Interviewer: The target is a four helix bundle protein from Pseudomonadota: MRNYRDLLAWQVSFELARLVYELTESFPKHELFGLSAQMRRAAVSIPSNLAEGAGRGGKKDFAHFVTMGRASLNELETQLLLAQALGYCELTDAMQQHIERLFALLNGLRNSLNAQRSTQNEHG

The starting antibody Fv, numbered sequentially along each chain, is: VH: QVQLVQSGAEVKKPGSSVKVSCKASGGTFKLYIAHWVRQAPGQGLEWIGRIFSLFGSTNYNQKFKGRATITADKSTSTAYMELSSLRSEDTAVYYCARPVYTFTEEKTYWGQGTLVTVSS VL: QIQLTQSPSSLSASVGDRVTITCSASSSVVLLYWYQQKPGKAPKAWIYYASKLESGVPSRFSGSGSGTDYTLTISSLQPEDFATYYCQQELNPSATFGGGTKVEIK

Folding the sequences together gives this model.
């Protein structure tokens, strides 16, 4: 079984989750179980999906979990935009770069897994 | 402002080992990733490996597997690279490079380099 | 392991010239970076994610490409651009550097 902690996408998404916890600490207390909780859940889901997919042992399953991780990143980005619109934070260039980097890593991982599946299907 | 300070130059004999350190200061080390890169005289950059120090996960260039050992001490924000069975071809400047990924900063910092000379 | 081939290995050009250097990967890469290095100095991050300029990098620099083929372009070469430029890929589990392109001013 591959060690998912060696995946760059996992490492970057893990750090993003830590940063979201730091960011949401500054949100109004009435959001503790609202937007703050939702953003933290979305952020945690990204590395969690990667870890689960890596543990499943099949490239099709892994690619599916990578897709679910990317969907969670879309959700988180939406919530960051909402947080900015509500005046809770500002989307800095560094935040946008971090999100963009993670999208690139997730897309690259998913494409790599799909290419391997296509090769296997040609033999099957 | 993040600064990476590496240990000083070393002169080594063939067959020995060298351990270079890289201490981060002046900022936060969020991902705890440290890369080691070397550059032989007149040559290009060569990646040795990296560590994700939070969990001790390492990845190495296959050329250096078995000879390079990358470690870190989270409490001192210091990364280490040890290269064993030194040869004259290992004479190089050894750099640490640390990417910083935060909501206020995303860029890679480089240490000043450590010259390791391997000669008889 | 992904190999990065830079071309040319060196070039000479005049101030004001348009300079293009290339980086070809042995298989598709996701994150591609460019570094500038001057003699006796550590490399400096220059372009990240193939096309985005690091802070303080002059707008005459640009990067482009995807998949296996990437370029760094200097639209109007200046004397301070004399340096060696390296591409670097970052894909799990490894990273690799290209061999470098030395840019000399005539």
């Amino acid at each position: 079984m591959r060690n998912y902690r060696d995946l760059l996408a996992w490492q970057v998404s893990f750090e993003l989750a830590r940063l979201v916890y730091e960011l949401t600490e500054s949100f109004p207390k009435h959001e503790l179980f609202g937007l703050s909780a939702q953003m933290r859940r979305a952020a945690v889901s990204i590395p969690s999906n990667l870890a689960e997919g890596a543990g499943r042992g099949g490239k099709k399953d892994f690619a599916h979990f990578v897709t679910m991780g990317r969907a969670s990143l879309n959700e988180l980005e939406t919530q960051l935009l909402l947080a900015q619109a509500l005046g809770y934070c500002e989307l800095t260039d560094a935040m946008q770069q971090h999100i963009e980097r993670l999208f690139a890593l997730l897309n690259g991982l998913r494409n790599s897994l799909n290419a391997q599946r296509s090769t296997q299907n040609e033999h099957g | 402002q993040v600064q990476l300070v590496q240990s000083g130059a070393e002169v080594k004999k063939p067959g020995s080992s060298v351990k270079v350190s890289c201490k981060a200061s002046g900022g936060t080390f969020k991902l705890y990733i440290a890369h080691w890169v070397r550059q032989a005289p007149g040559q290009g950059l060569e990646w040795i490996g990296r560590i994700f120090s939070l969990f001790g996960s390492t990845n190495y260039n296959q050329k250096f597997k078995g000879r390079a050992t990358i470690t870190a001490d989270k409490s001192t924000s210091t990364a280490y690279m040890e290269l064993s069975s030194l040869r004259s071809e290992d004479t190089a400047v050894y750099y640490c490079a640390r990417p910083v990924y935060t909501f206020t900063e995303e860029k890679t910092y480089w240490g000043q380099g450590t010259l390791v000379t391997v000669s008889s | 392991q992904i190999q990065l081939t830079q071309s040319p290995s060196s070039l000479s050009a005049s101030v004001g010239d348009r300079v293009t250097i290339t980086c070809s990967a042995s298989s598709s890469v996701v994150l591609l970076y460019w570094y500038q290095q001057k003699p006796g100095k550590a490399p400096k991050a220059w372009i990240y994610y193939a096309s985005k300029l690091e802070s303080g990098v002059p707008s005459r620099f640009s990067g482009s490409g995807s998949g296996t083929d990437y370029t760094l372009t200097i639209s109007s070469l200046q004397p301070e651009d004399f340096a060696t430029y390296y591409c670097q890929q970052e894909l799990n589990p490894s990273a690799t550097f290209g061999g470098g392109t030395k840019v000399e001013i005539k």

Designer: Nothing here comes from an assay; every structure and every effect on binding is a model's prediction.

Interviewer: Is heavy-chain Glu106Ser beneficial, detrimental or neutral?

Designer: Beneficial, as predicted. Glutamate lies against target Gln97 and hydrogen-bonds to the backbone of target His98. Serine bonds to Gln97 instead and also touches target Ala94, while light-chain Tyr49 picks up target Glu100. A neutral polar group may suit this stretch of helix better than an acid. This becomes the baseline.

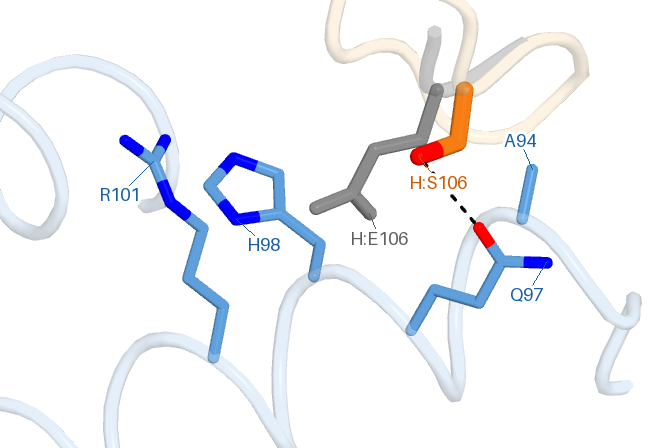
Heavy-chain Glu106Ser, with the old side chain gray, the new one orange, and target Ala94, Gln97, His98 and Arg101 blue. Dashes in these pictures mark polar contacts in a single prediction; the discussion ignores those that don't recur across predictions.

Interviewer: Suppose someone swaps in light-chain Val30Leu. Is that an upgrade?

Designer: No, the prediction is more of a wash. Both side chains rest on target Ala104, and leucine trades target Gly108 for Asn107, apparently an even exchange. Valine stays.

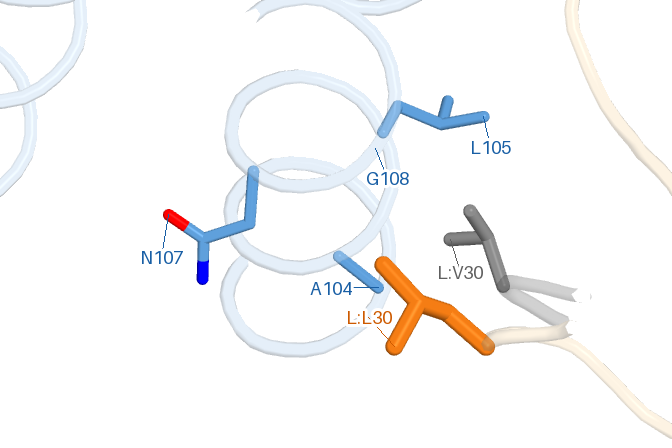
Light-chain Val30Leu beside target Ala104, Asn107 and Gly108.

Interviewer: How does heavy-chain Arg50Tyr stack up against the baseline?

Designer: Roughly level in computed binding. Arginine leans on target Leu8, whereas tyrosine hydrogen-bonds to the backbone of target Asp6. One contact seems to offset the other, and arginine is kept.

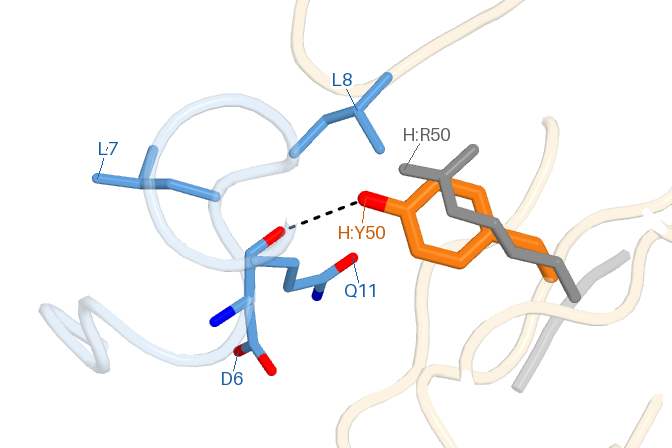
Heavy-chain Arg50Tyr near target Asp6, Leu7, Leu8 and Gln11.

Interviewer: What do heavy-chain Thr102Tyr and light-chain Leu31Phe do together?

Designer: They impair predicted binding and are dropped. The threonine only grazes target Leu19 and Ala94, while the leucine fits against target Arg101, Ala104 and Leu105. The larger rings might crowd the interface, but this design cannot be placed reliably on the target, so there are no new contacts to explain the loss.

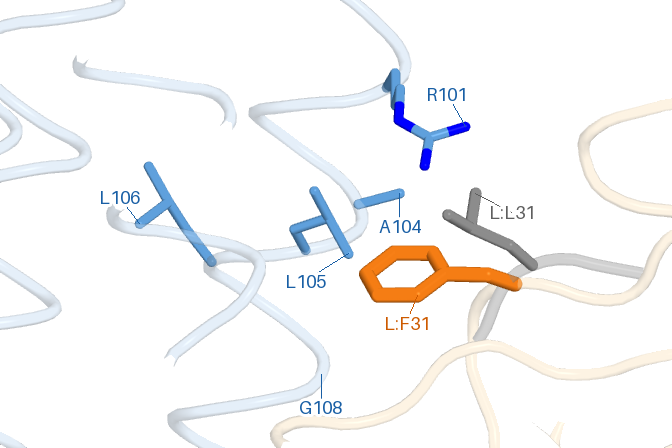
Light-chain Leu31Phe with target Arg101, Ala104 and Leu105.

Interviewer: With heavy-chain Ser106Met, is binding tightened or loosened?

Designer: Seemingly neither, in the model. Methionine keeps contact with target Ala94 and Gln97 and reaches His98 and Arg101, but gives up the hydrogen bond to Gln97. The wider contact may just repay that loss. Serine stays.

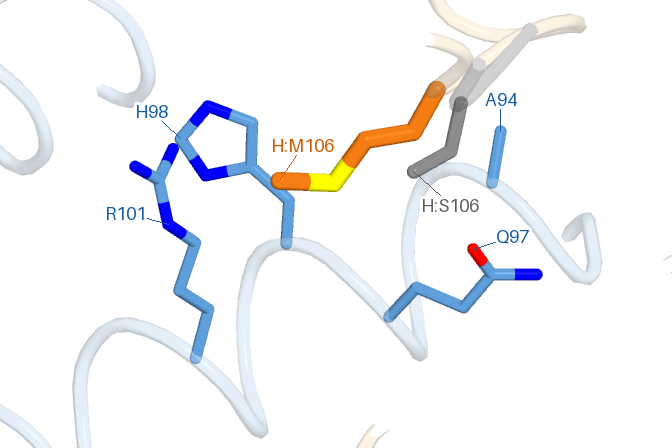
Heavy-chain Ser106Met alongside target Ala94, Gln97, His98 and Arg101.

Interviewer: I only have budget for designs that improve binding. Does heavy-chain Pro99Glu with heavy-chain Ser106Asn qualify?

Designer: It qualifies; predicted binding goes up sharply. Proline has no lasting target contact, but glutamate forms a salt bridge with target Arg101, which loses its hydrogen bond to heavy-chain Tyr101. Asparagine preserves serine's contacts and adds target His98. Elsewhere, heavy-chain Lys30 pairs with target Glu22, though it also nears the similarly charged Arg18. The bridge to Arg101 is a plausible cause, but this design cannot separate the two changes. Both enter the baseline.

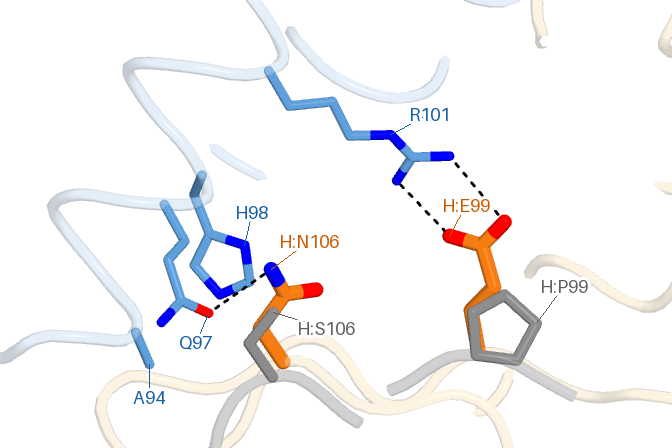
Heavy-chain Pro99Glu and Ser106Asn with target Ala94, Gln97, His98 and Arg101.

Interviewer: Which label fits heavy-chain Phe29His plus light-chain Tyr49Trp: beneficial, detrimental or neutral?

Designer: Detrimental, by prediction. Neither residue at heavy-chain 29 steadily meets the target. Tryptophan still covers target Gln97, Glu100 and Arg101 but lacks tyrosine's hydrogen bond to the Gln97 backbone, and light-chain Leu31 and Tyr48 each lose a contact. The bigger ring may displace its neighbours, or histidine may unsettle its own loop. Neither is kept.

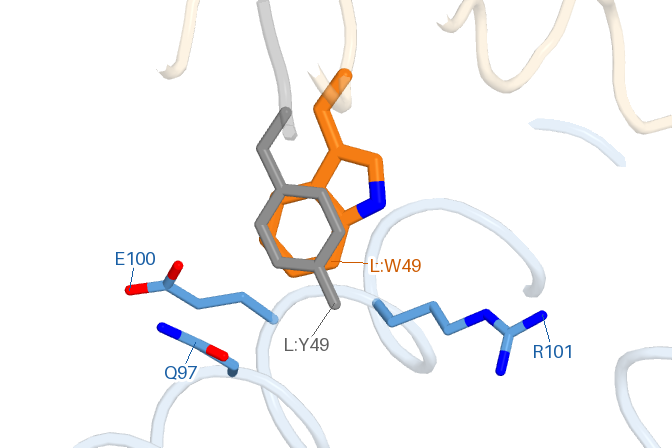
Light-chain Tyr49Trp beside target Gln97, Glu100 and Arg101.

Interviewer: Would swapping in heavy-chain Glu99Tyr be an upgrade?

Designer: No, a large predicted downgrade. Tyrosine touches target Arg101 but cannot form the salt bridge. Heavy-chain Asn59 also lets go of target Asp6, and light-chain Asn92 loses its bond to the backbone of target Ala9. This suggests that negative charge matters more here than contact alone, and glutamate remains.

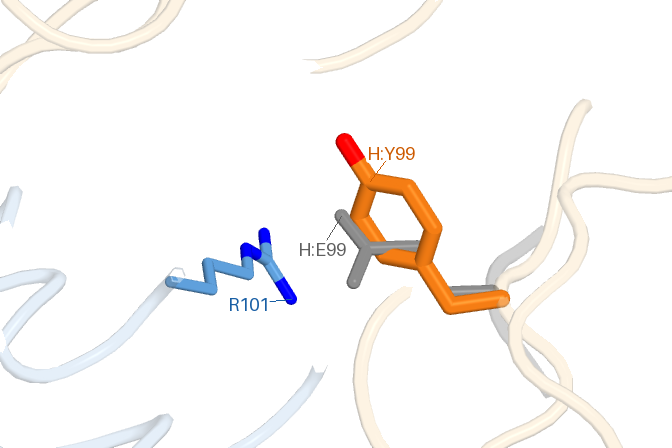
Heavy-chain Glu99Tyr next to target Arg101.

Interviewer: How does heavy-chain Ser57Gln with light-chain Tyr49Phe compare with the baseline?

Designer: About level, as modelled. Glutamine retains serine's contact with target Arg5 and adds a hydrogen bond to target Asp6. Phenylalanine covers the same residues as tyrosine but has no hydroxyl to bond with the backbone of target Gln97. The effects may cancel, or both may be small. The baseline stands.

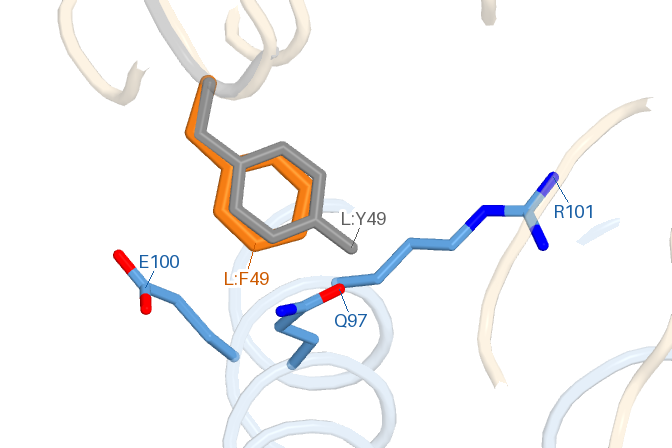
Light-chain Tyr49Phe with target Gln97, Glu100 and Arg101.

Interviewer: Explain what light-chain Leu91Asp does to binding.

Designer: It enhances predicted binding and joins the baseline. Leucine sits against target Gly108, while aspartate only brushes target Leu8 and Leu105, so its own contacts don't explain the gain. The effect may be indirect: heavy-chain Arg50 gains a hydrogen bond to the backbone of target Asp6, and light-chain Asn92 now uses its own backbone to bond with that of target Leu8.

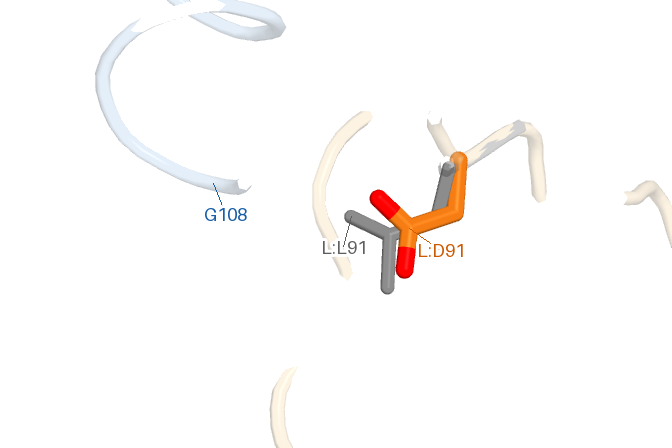
Light-chain Leu91Asp near target Gly108.

Interviewer: Does heavy-chain Asn106Ser tighten or loosen binding?

Designer: Neither, by the look of the prediction. Serine still meets target Ala94 and Gln97, without the His98 contact or the Gln97 hydrogen bond. Since undoing this change matters so little, heavy-chain Glu99 probably supplies most of the earlier paired gain. Asparagine stays.

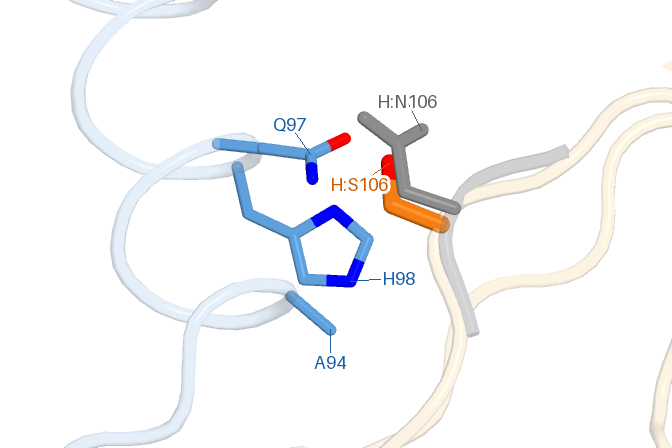
Heavy-chain Asn106Ser beside target Ala94, Gln97 and His98.

Interviewer: Does heavy-chain Leu31Ser combined with heavy-chain Asn106Ser earn a place in my budget?

Designer: It doesn't; computed binding is flat. Where leucine has no stable contact, heavy-chain Ser31 hydrogen-bonds to target Glu15 and Arg18. Heavy-chain Ser106 keeps the bond to target Gln97 but leaves His98, and heavy-chain Tyr32 loses target Glu15. New hydrogen bonds often gain little because they replace bonds to water, which may apply here. Neither change is adopted.

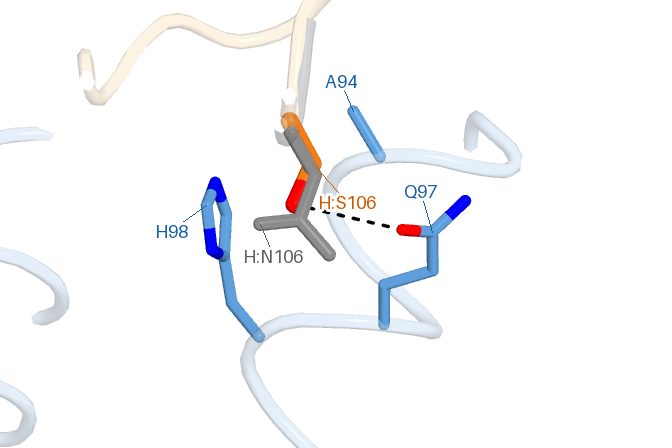
Heavy-chain Asn106Ser in the paired design, with target Ala94, Gln97 and His98.

Interviewer: Would you call light-chain Tyr33Asp beneficial, detrimental or neutral?

Designer: Detrimental, the model says. Tyrosine only skims target Arg101, and aspartate makes no steady contact despite its complementary charge. Some contacts appear elsewhere, but both hydrogen bonds that arrive with light-chain Asp91 disappear, and light-chain Val30 loses target Leu105. The ring may brace the surrounding loops, and it stays.

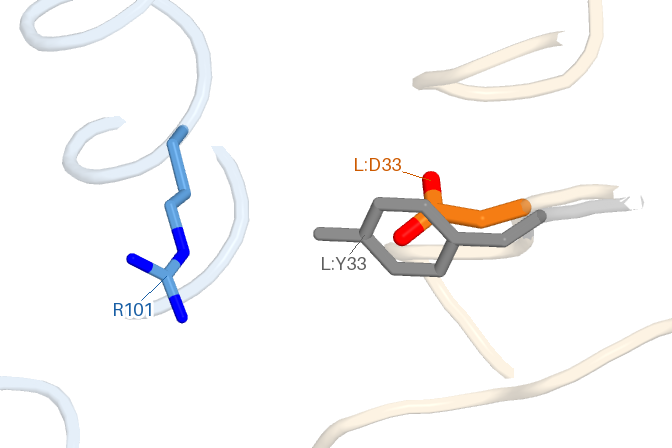
Light-chain Tyr33Asp with target Arg101.

Interviewer: Suppose heavy-chain Tyr101Arg and Glu105Tyr go in together. Is that an upgrade?

Designer: No, expected binding is much the same. Heavy-chain Tyr101 spans target Val12, Glu15, Leu19 and His98, whereas the arginine lies against target Arg101, bringing like charges together. Either residue at heavy-chain 105 hardly reaches the target. New contacts from heavy-chain Leu31 and Phe52 to target Phe14 may compensate. The baseline holds.

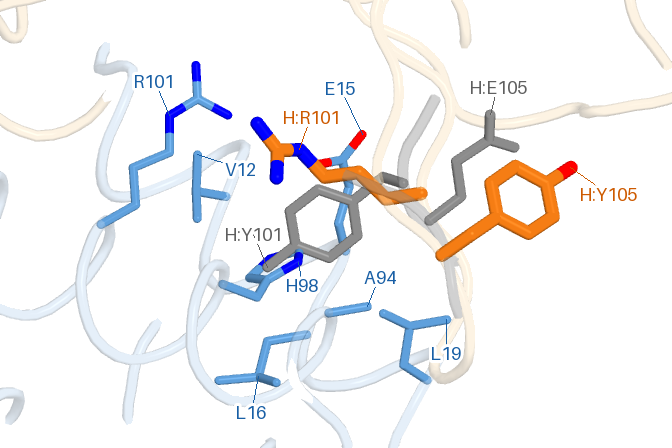
Heavy-chain Tyr101Arg and Glu105Tyr among target Val12, Glu15, Leu19, Ala94, His98 and Arg101.

Interviewer: Where does a design with heavy-chain Ile33Val and Phe52Arg stand against the baseline?

Designer: Far behind it in predicted binding. Valine loses isoleucine's faint contact with target Leu8 and Gln11. Phenylalanine lies across target Trp10, Gln11 and Glu15; arginine forms a salt bridge with Glu15 but leaves Trp10 and approaches the positive target Arg101. Heavy-chain Arg50 also loses target Asp6 and Leu8. Lost aromatic packing and charge repulsion are plausible causes, though neither change is isolated. Both are discarded.

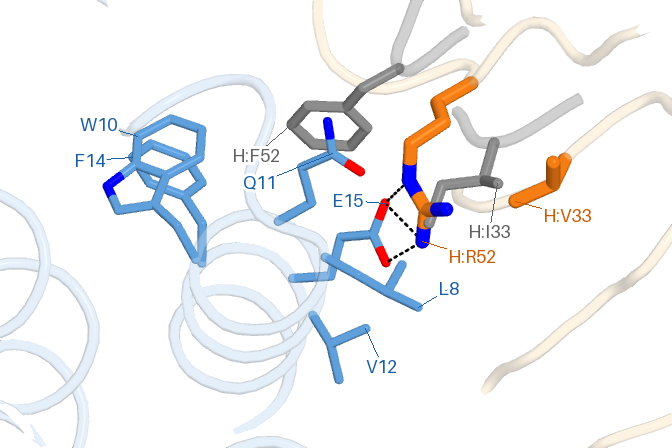
Heavy-chain Ile33Val and Phe52Arg near target Leu8, Trp10, Gln11 and Glu15.

Interviewer: What do heavy-chain Tyr101Thr and Phe103Leu do to binding?

Designer: They leave modelled binding essentially unchanged. Of tyrosine's partners, threonine keeps only target His98, adding a backbone hydrogen bond to target Arg18. Leucine preserves phenylalanine's contacts with target Leu23 and Met95 and its backbone bond to Thr92, and also reaches target Leu19 and Glu22. That patch seems to accept either hydrophobic side chain. Neither change is carried forward.

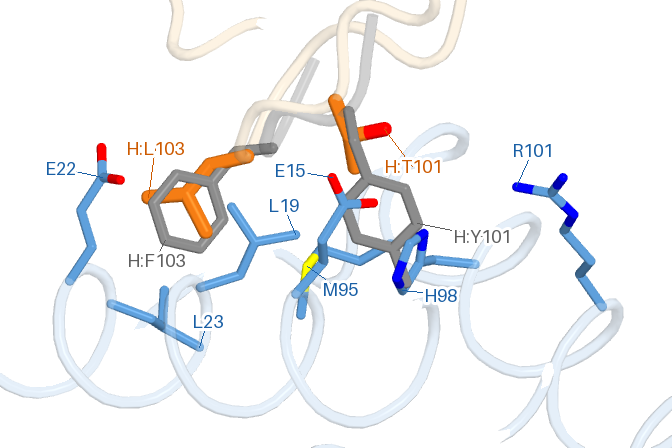
Heavy-chain Tyr101Thr and Phe103Leu with target Leu19, Glu22, Leu23, Met95 and His98.

Interviewer: Which design comes out best overall?

Designer: The one carrying heavy-chain Pro99Glu and Glu106Asn with light-chain Leu91Asp. It is predicted to bind far better than the start, and its interface is modelled with confidence. Its sequence is: VH: QVQLVQSGAEVKKPGSSVKVSCKASGGTFKLYIAHWVRQAPGQGLEWIGRIFSLFGSTNYNQKFKGRATITADKSTSTAYMELSSLRSEDTAVYYCAREVYTFTENKTYWGQGTLVTVSS VL: QIQLTQSPSSLSASVGDRVTITCSASSSVVLLYWYQQKPGKAPKAWIYYASKLESGVPSRFSGSGSGTDYTLTISSLQPEDFATYYCQQEDNPSATFGGGTKVEIK

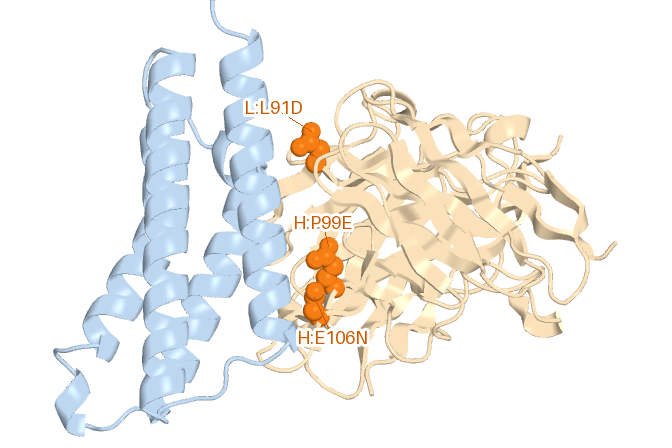
The whole final complex, with the target pale blue, the binder pale orange and the side chains that differ from the start as orange spheres.

Interviewer: So what does this target want from a binder?

Designer: The predictions most clearly favor an acid at heavy-chain 99, joining light-chain Glu90 in pairing with target Arg101. Along that helix they favor leucine at light-chain 31, tyrosine or perhaps phenylalanine at light-chain 49, and an uncharged residue at heavy-chain 106, where serine, asparagine and methionine all serve. Light-chain Asp91 and Tyr33 are preferred despite little direct contact, possibly because they shape the loops.

In the best model, heavy-chain Phe52, Leu54 and Phe55 give target Trp10 and Phe14 a hydrophobic cover, and heavy-chain 103 does the same for target Leu23 and Met95. Heavy-chain 101 appears tolerant, at least in paired changes.

The predictions argue against replacing heavy-chain Glu99 or light-chain Tyr33. Less certainly, because those changes come in pairs, they also disfavor arginine at heavy-chain 52 and extra bulk at light-chain 31 and 49 or heavy-chain 102. An added hydrogen bond or salt bridge does not by itself ensure better predicted binding, so weigh each against the contacts it displaces.